# Fitting an antibody to a potassium channel tetramerization domain protein

The surface this antibody Fv covers spans helices, strands and loops, mixing charged side chains with nonpolar patches. It belongs to a K+ channel tetramerization domain protein from Strongyloidea. All structures and binding changes here come from computer prediction, not from experiment.

Target: MEDVSAHHATDLVHLNVGGRNFTTLVETLVRSQSAYFARFMRIDPSGKVLLLRRLTQIDRDGAIFINRDGELFAYALQFMRDGRRTVLPEEKILLKQLVREAEYFGMDMWKEALMGQLEIVEREGDGVS

Starting antibody: VH: EVQLVESGGGLVQPGGSLRLSCAASGFTLSDYIMHWVRQAPGKGLEWVAAIITDLGKKYYADSVKGRFTISADTSKNTAYLQMNSLRAEDTAVYYCSREGDPGGFDVWGQGTLVTVSS VL: DIQMTQSPSSLSASVGDRVTITCRASQDVSVLFAWYQQKPGKAPKLLIYSVSRLQSGVPSRFSGSRSGTDFTLTISSLQPEDFATYYCQQDDHFRWTFGQGTKVEIK

Predicted structure:
């Protein structure tokens, strides 16, 4: 009997973020350094990924439900994929919203990058009267 | 109110056996990862074992592997640590704890003392 | 076989001082990292989980941070009730390891 709770790094995972669907590799979430995903996606001693389903909400299509804005989540997922090479937005309001999402998902590196970008944008705005 | 209460500690001779109990109240034990952590007199904390009851997954520190068995009875909302082939270096206060938010053991019992001595 | 090297092993400080305790992990560190406070004769108490997240009911003078494999607990203004031993902890692929502890004594 196969252990249905154990997943390979290259398996797909389906997310429903506020009604918007995403598909990504298990590896993308597990290696993201996100405190949110680390609660229910854990690497076991054999190197496979355990999904702790009792700690997640699953919608009727079997996707993991996340009660956040899916449009903003696209940026979070892109940072999980590209890391420090991610091109950050330049819009002040969007940056503030994304800092809040980085706090929610516990993505400290992303939050640091966004706050650095926000500081640059605010400094340029202060220099323009 | 969320609570863990350990019991079953005592004095035992080397090579003996002892079973510790950890009764949970205020939450459903199978919703969490449950742990045993021990502390030898005057020493630091040492993780001993963990169980994810609904997945049937059990994990052990190398120092106890093969001698200790963690288990749970969800009908009694209680976790157990069966300790066999006890040694003097197993002498410690044994805590059970609950892993709450990611990586944090947020609820601890008061501990039960196990003394392994001739 | 991950080791947590916690430093210092002990320190003495005055009320109001800023105190910093460091744990260094050997490698492959996840976000599953926590700090605990333990007073004599008592069970440990969770202070910080997930590197930097403050546990409910813990004063804001406590904070956690990370730089690579170095994790830091900071007490911004030491209070008399902070006399205790502090432990770091990590989860490495379902193997939990505690640091050796840091005893904080109030002068």
């Amino acid at each position: 009997m196969e252990d249905v709770s154990a997943h390979h790094a290259t398996d797909l995972v389906h997310l429903n973020v506020g009604g918007r669907n995403f598909t990504t590799l298990v590896e993308t979430l597990v290696r993201s350094q996100s405190a949110y995903f680390a609660r229910f996606m854990r690497i076991d001693p054999s190197g496979k990924v355990l999904l702790l389903r009792r700690l997640t909400q699953i919608d009727r299509d079997g996707a993991i439900f996340i009660n956040r804005d899916g449009e903003l989540f696209a940026y979070a997922l892109q940072f999980m994929r590209d890391g420090r090479r991610t091109v950050l937005p330049e819009e002040k309001i969007l940056l503030k919203q994304l800092v809040r999402e980085a706090e929610y998902f516990g993505m400290d590196m992303w939050k640091e990058a966004l706050m650095g970008q926000l500081e640059i944008v605010e400094r340029e705005g202060d220099g323009v009267s | 109110e969320v609570q863990l209460v350990e019991s079953g500690g005592g004095l035992v001779q080397p090579g003996g056996s002892l079973r510790l109990s950890c009764a949970a109240s205020g939450f459903t034990l199978s919703d969490y990862i449950m742990h045993w952590v021990r502390q030898a007199p005057g020493k630091g904390l040492e993780w001993v074992a963990a169980i994810i009851t609904d997945l049937g997954k059990k994990y052990y520190a190398d120092s106890v592997k093969g001698r200790f068995t963690i288990s749970a009875d969800t009908s009694k909302n209680t976790a157990y640590l069966q300790m066999n082939s006890l040694r003097a270096e197993d002498t410690a206060v044994y805590y059970c704890s609950r892993e709450g938010d990611p990586g944090g053991f947020d609820v601890w019992g008061q501990g039960t003392l196990v003394t392994v001595s001739s | 076989d991950i080791q947590m090297t916690q430093s210092p092993s002990s320190l003495s400080a005055s009320v109001g001082d800023r105190v910093t305790i460091t744990c260094r992990a050997s490698q492959d560190v996840s976000v599953l990292f926590a700090w605990y406070q333990q007073k004599p004769g008592k069970a440990p108490k969770l202070l910080i989980y997930s590197v930097s997240r403050l546990q409910s009911g813990v004063p804001s003078r406590f904070s956690g941070s990370r730089s690579g494999t170095d994790f830091t607990l900071t007490i911004s203004s030491l209070q008399p009730e902070d006399f205790a031993t502090y432990y770091c902890q990590q989860d490495d692929h379902f193997r939990w390891t505690f640091g050796q502890g840091t005893k904080v004594e109030i002068k």

Numbering is sequential along each chain. Each trial mutates the template, the best design so far.

## Trial 1: heavy-chain p.Gly100Gln, light-chain p.Ser52Thr

What happens when a CDR-H3 glycine and a CDR-L2 serine both grow?

Prediction: The modelled interface deteriorates sharply, leaving no reliable placement for the antibody. In the template, heavy-chain Gly100 has no steady contact and light-chain Ser52 hydrogen-bonds to target Asp108. Crowding at either site is a possible cause. The template stays.

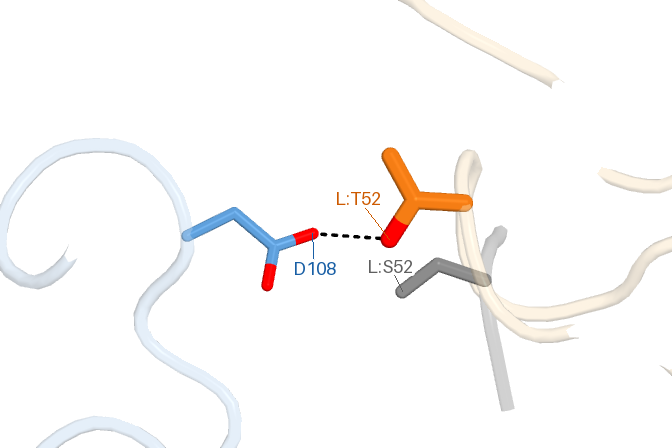
Light-chain p.Ser52Thr beside target Asp108, with the old side chain gray, the new one orange and the target blue. Throughout, dashed lines are the polar contacts of just the one model drawn; the text follows the consensus of the predictions, so the two can differ.

## Trial 2: heavy-chain p.Pro102Asn, light-chain p.His93Arg

How do more polar residues fare in CDR-H3 and CDR-L3?

Prediction: The pair is expected to help. Packing loosens between heavy-chain 102 and target Arg39, and between light-chain 93 and target Ile43. Heavy-chain Asp101, however, switches its salt bridge from target Arg39 to Arg54 and settles against target Leu55, while heavy-chain Lys57 loses target Asp3. Removing proline may let the loop rearrange. Both mutations enter the template.

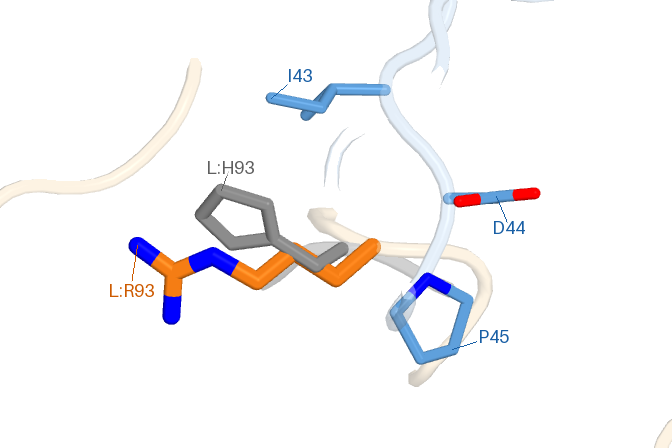
Light-chain p.His93Arg with target Ile43, Asp44 and Pro45.

## Trial 3: light-chain p.Leu32Tyr and p.Phe94Asn

Can polar groups replace hydrophobic ones in CDR-L1 and CDR-L3?

Prediction: This is a far poorer predicted binder, with no trustworthy pose. Light-chain Leu32 normally rests on target Ala38 and Arg42, and light-chain Phe94 on target Arg42, Ile43, Asp44 and Leu50. Either mutation could spoil that packing, and neither is kept.

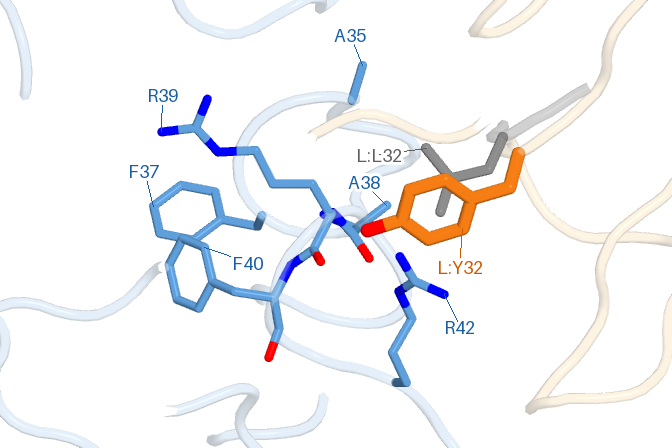
Light-chain p.Leu32Tyr, overlaid on the template's pose, near target Ala38 and Arg42.

## Trial 4: heavy-chain p.Asp54His and p.Leu55Ile

What follows from removing an acid and moving a side-chain branch in CDR-H2?

Prediction: The change is predicted to be harmful. Histidine meets target Asp3, whereas aspartate grazes target Arg53 and Arg54. Isoleucine lies against target Val4, giving up leucine's contacts with target Leu50 and Leu52, probably the better hydrophobic partners. The template stands.

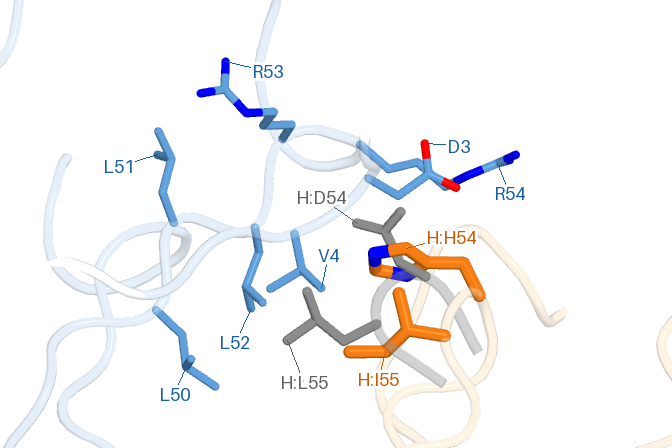
Heavy-chain p.Asp54His and p.Leu55Ile with target Asp3, Val4 and Leu50 through Arg54.

## Trial 5: heavy-chain p.Tyr32Met, light-chain p.Arg53Gln

Do methionine in CDR-H1 and glutamine in CDR-L2 make a difference?

Prediction: They are predicted to be neutral together. Methionine sits more closely on target Arg54 than tyrosine does, but heavy-chain Asp31 loses its backbone hydrogen bond there. Glutamine drops arginine's bond to the target Glu103 backbone. Gains and losses may cancel, and the template is unchanged.

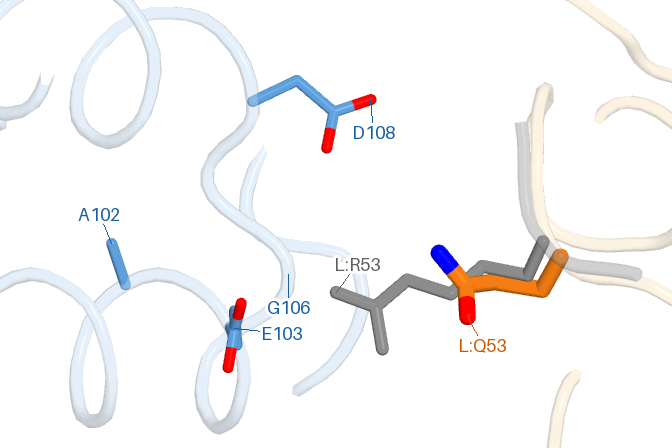
Light-chain p.Arg53Gln near target Glu103 and Asp108.

## Trial 6: light-chain p.Ser52Lys and p.Arg93Trp

What about a positive charge in CDR-L2 and a large ring in CDR-L3?

Prediction: These are expected to hurt badly. Lysine replaces serine's hydrogen bond to target Asp108 with packing and a salt bridge. Tryptophan trades arginine's faint contacts with target Ile43 and Pro45 for packing against target Arg42, which light-chain Phe94 loses. The rings may compete for that surface. Both mutations are dropped.

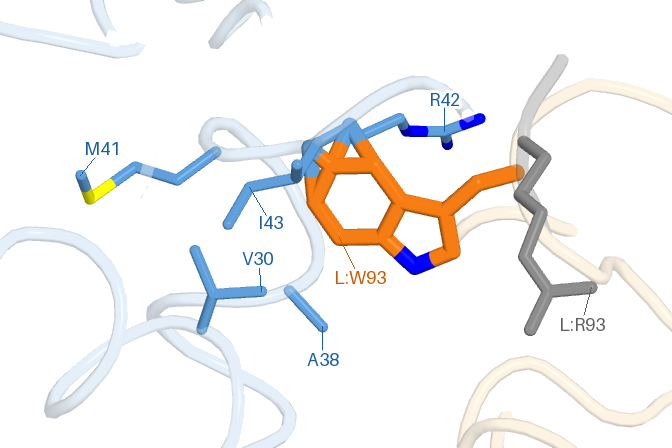
Light-chain p.Arg93Trp with target Met41, Arg42 and Ile43.

## Trial 7: heavy-chain p.Ile52Met, light-chain p.Ser52Tyr

How does longer reach affect CDR-H2 and CDR-L2?

Prediction: The modelled interface deteriorates. Methionine packs against target Leu52, which isoleucine only brushes, and tyrosine keeps serine's hydrogen bond to target Asp108 while adding packing. These contacts do not explain the decline. The template remains.

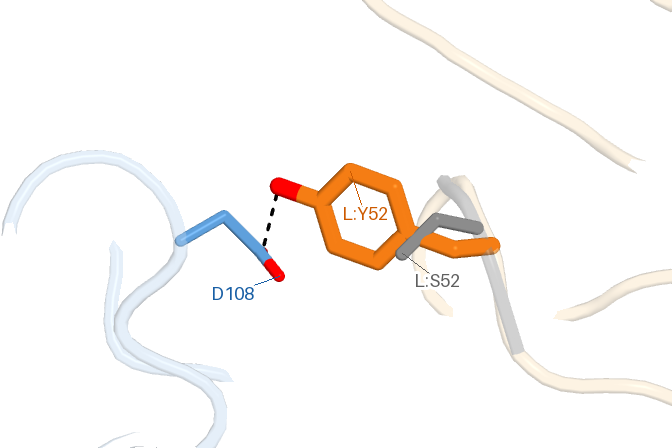
Light-chain p.Ser52Tyr beside target Asp108.

## Trial 8: heavy-chain p.Asp31Gly, light-chain p.Asp91Tyr

What if CDR-H1 and CDR-L3 each give up an aspartate?

Prediction: The pair is predicted to be deleterious. Glycine retains the backbone hydrogen bond to target Arg54 but not the packing. Tyrosine forfeits the salt bridge to target Arg42, which also loses contact with light-chain Leu32. A looser hold on these arginines is a plausible cause. Neither mutation is retained.

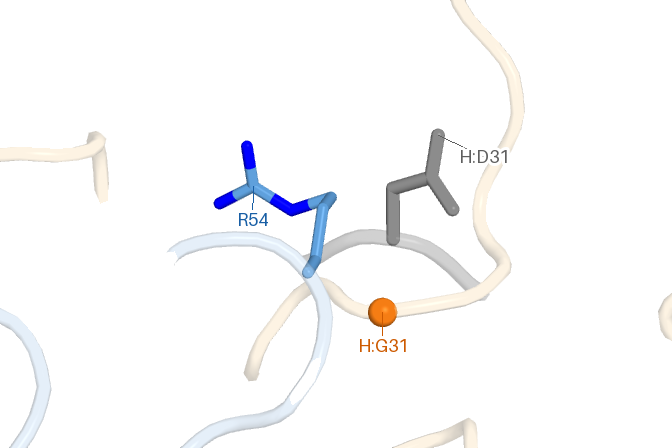
Heavy-chain p.Asp31Gly at target Arg54, with the template overlaid on the new pose.

## Trial 9: heavy-chain p.Asp54Glu, light-chain p.Asp92Phe

What comes of a longer acid in CDR-H2 and an aromatic ring in CDR-L3?

Prediction: The modelled interface improves. Where aspartate only skims target Arg53 and Arg54, glutamate hydrogen-bonds to their backbone and leans on target Leu52, presumably through its extra reach. Light-chain 92 has no steady contact before or after, though it could act indirectly. Heavy-chain Lys57 regains target Asp3, and light-chain Arg93 settles onto target Ile43 and Asp44. This becomes the template.

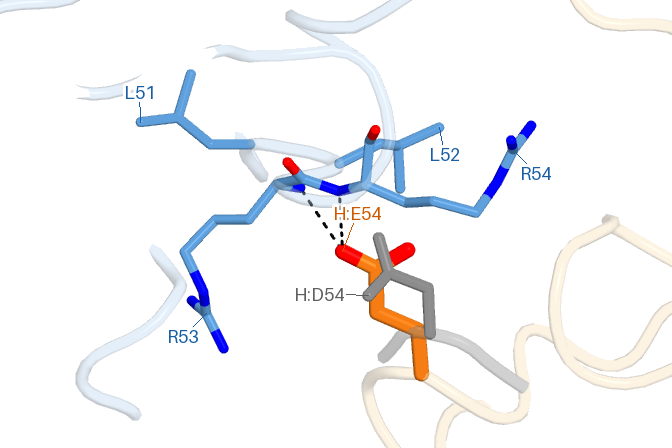
Heavy-chain p.Asp54Glu with target Leu52, Arg53 and Arg54.

## Trial 10: light-chain p.Val31Tyr and p.Phe94Gly

Can CDR-L1 gain a ring while CDR-L3 sheds one?

Prediction: The combination is predicted to be very harmful, and its pose is uncertain. Tyrosine may crowd the spot where valine meets target Gln33 and Ala35, while glycine cannot supply phenylalanine's broad packing around target Ile43. The template stays.

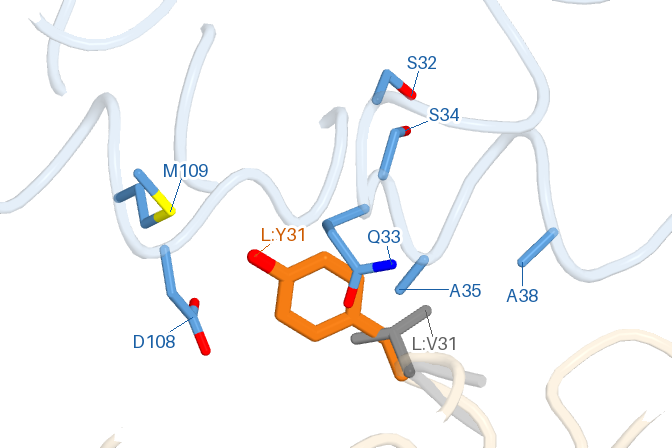
Light-chain p.Val31Tyr, overlaid on the template's pose, near target Gln33 and Ala35.

## Trial 11: heavy-chain p.Asn102Glu, light-chain p.Ser30Asn

What do an added CDR-H3 acid and a CDR-L1 amide do?

Prediction: The modelled interface is about as good as before. Like the asparagine it replaces, glutamate only grazes target Arg39, forming no salt bridge. Light-chain Asn30 brushes target Gln33, where serine has no steady contact. Neither is carried forward.

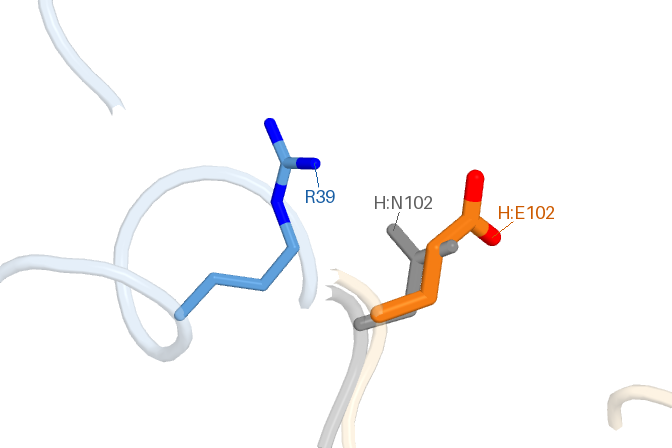
Heavy-chain p.Asn102Glu beside target Arg39.

## Trial 12: light-chain p.Ser30Asn and p.Trp96Tyr

How does the same amide fare alongside a CDR-L3 tyrosine?

Prediction: The pair is predicted to be harmless, without clear benefit. Light-chain 30 remains out of steady contact. Tyrosine adds a hydrogen bond to target Arg42 that tryptophan lacks, and heavy-chain Tyr32 meets target Arg54. Heavy-chain Leu55 loses target Leu52, perhaps offsetting this. The template holds.

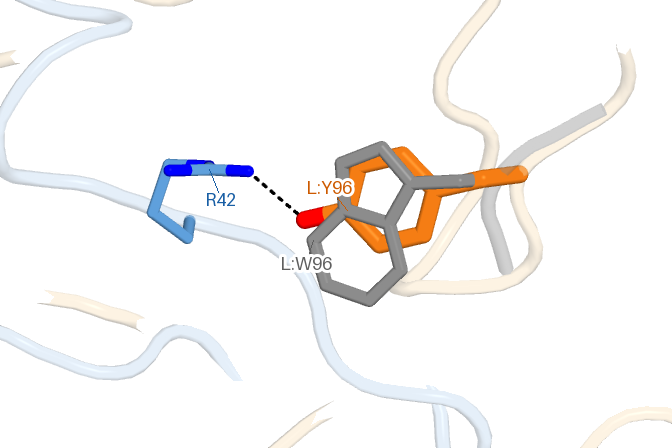
Light-chain p.Trp96Tyr beside target Arg42.

## Trial 13: heavy-chain p.Asp31Tyr, light-chain p.Leu32Asn

What results from a ring in CDR-H1 and a small amide in CDR-L1?

Prediction: The result is a much poorer predicted binder. Tyrosine preserves aspartate's contacts with target Arg54, but asparagine scarcely reaches target Ala38 and loses leucine's contact with target Arg42. Lost nonpolar packing seems the likelier cause. Both are discarded.

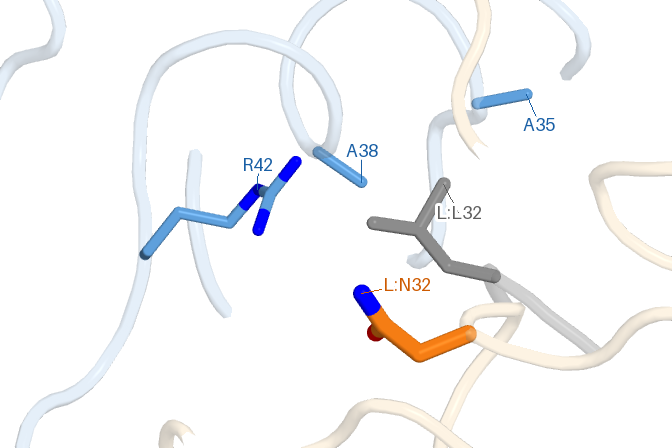
Light-chain p.Leu32Asn with target Ala35, Ala38 and Arg42.

## Trial 14: heavy-chain p.Asp101Glu, light-chain p.Leu32Glu

Do glutamates in CDR-H3 and CDR-L1 suit the target's arginines?

Prediction: They are predicted to be strongly deleterious together. Heavy-chain Glu101 keeps the salt bridge to target Arg54 but leaves target Leu55. Light-chain Glu32 keeps target Ala38 but loses Arg42. Target Arg39 gains salt bridges and hydrogen bonds, which apparently cannot repay the lost packing. The template is unchanged.

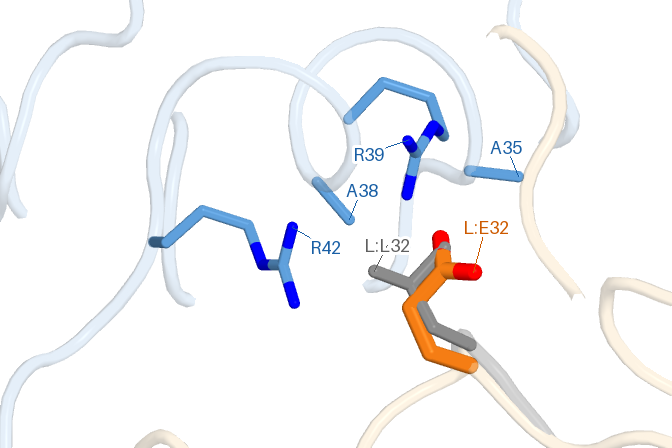
Light-chain p.Leu32Glu with target Ala38, Arg39 and Arg42.

## Trial 15: light-chain p.Ser52Tyr and p.Arg93Tyr

How do tyrosines behave in CDR-L2 and CDR-L3?

Prediction: The pair is expected to hurt. Light-chain Tyr52 packs against and hydrogen-bonds to target Asp108, which serine now only brushes. Light-chain Tyr93 keeps target Ile43 but loses arginine's contacts with target Asp44 and Pro45, possibly the greater cost. Neither is adopted.

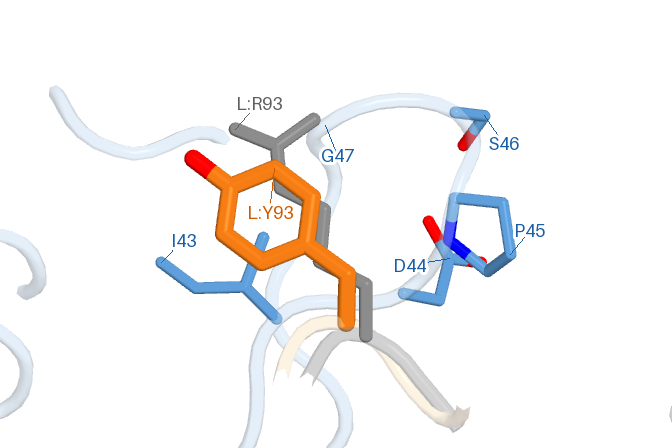
Light-chain p.Arg93Tyr with target Ile43, Asp44 and Pro45.

## Which design comes out best?

The last template, a better predicted binder than the start, has a confidently modelled interface. It carries heavy-chain p.Asp54Glu and p.Pro102Asn with light-chain p.Asp92Phe and p.His93Arg.

Final antibody: VH: EVQLVESGGGLVQPGGSLRLSCAASGFTLSDYIMHWVRQAPGKGLEWVAAIITELGKKYYADSVKGRFTISADTSKNTAYLQMNSLRAEDTAVYYCSREGDNGGFDVWGQGTLVTVSS VL: DIQMTQSPSSLSASVGDRVTITCRASQDVSVLFAWYQQKPGKAPKLLIYSVSRLQSGVPSRFSGSRSGTDFTLTISSLQPEDFATYYCQQDFRFRWTFGQGTKVEIK

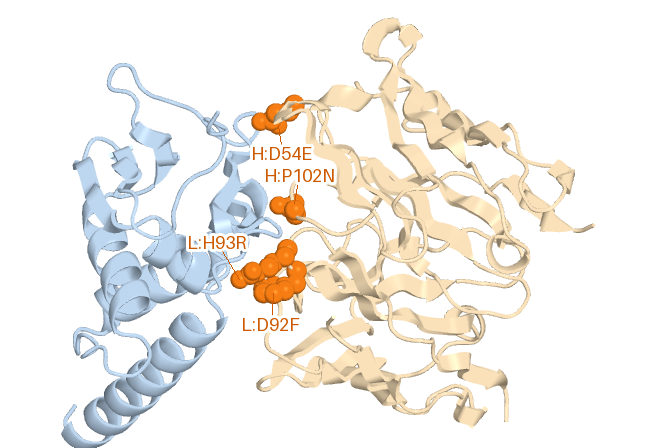
The final complex, with the target pale blue, the antibody pale orange and the mutated side chains as orange spheres.

## What does this target want from a binder?

The predictions favor hydrophobic light-chain Leu32 and Phe94 around target Arg42, whose charge is met by heavy-chain Glu99 and light-chain Asp91. Light-chain Arg93 lays a long side chain along target Ile43 to Pro45. Around target Arg54 they favor the heavy-chain acids Asp31, Glu54 and Asp101, with heavy-chain Leu55 covering target Leu50 and Leu52.

They disfavor polar replacements for light-chain Leu32, small ones for light-chain Phe94 and larger ones for light-chain Ser52, although paired mutations leave individual effects uncertain. In these models, extra salt bridges do not appear to compensate for lost packing on target Arg42.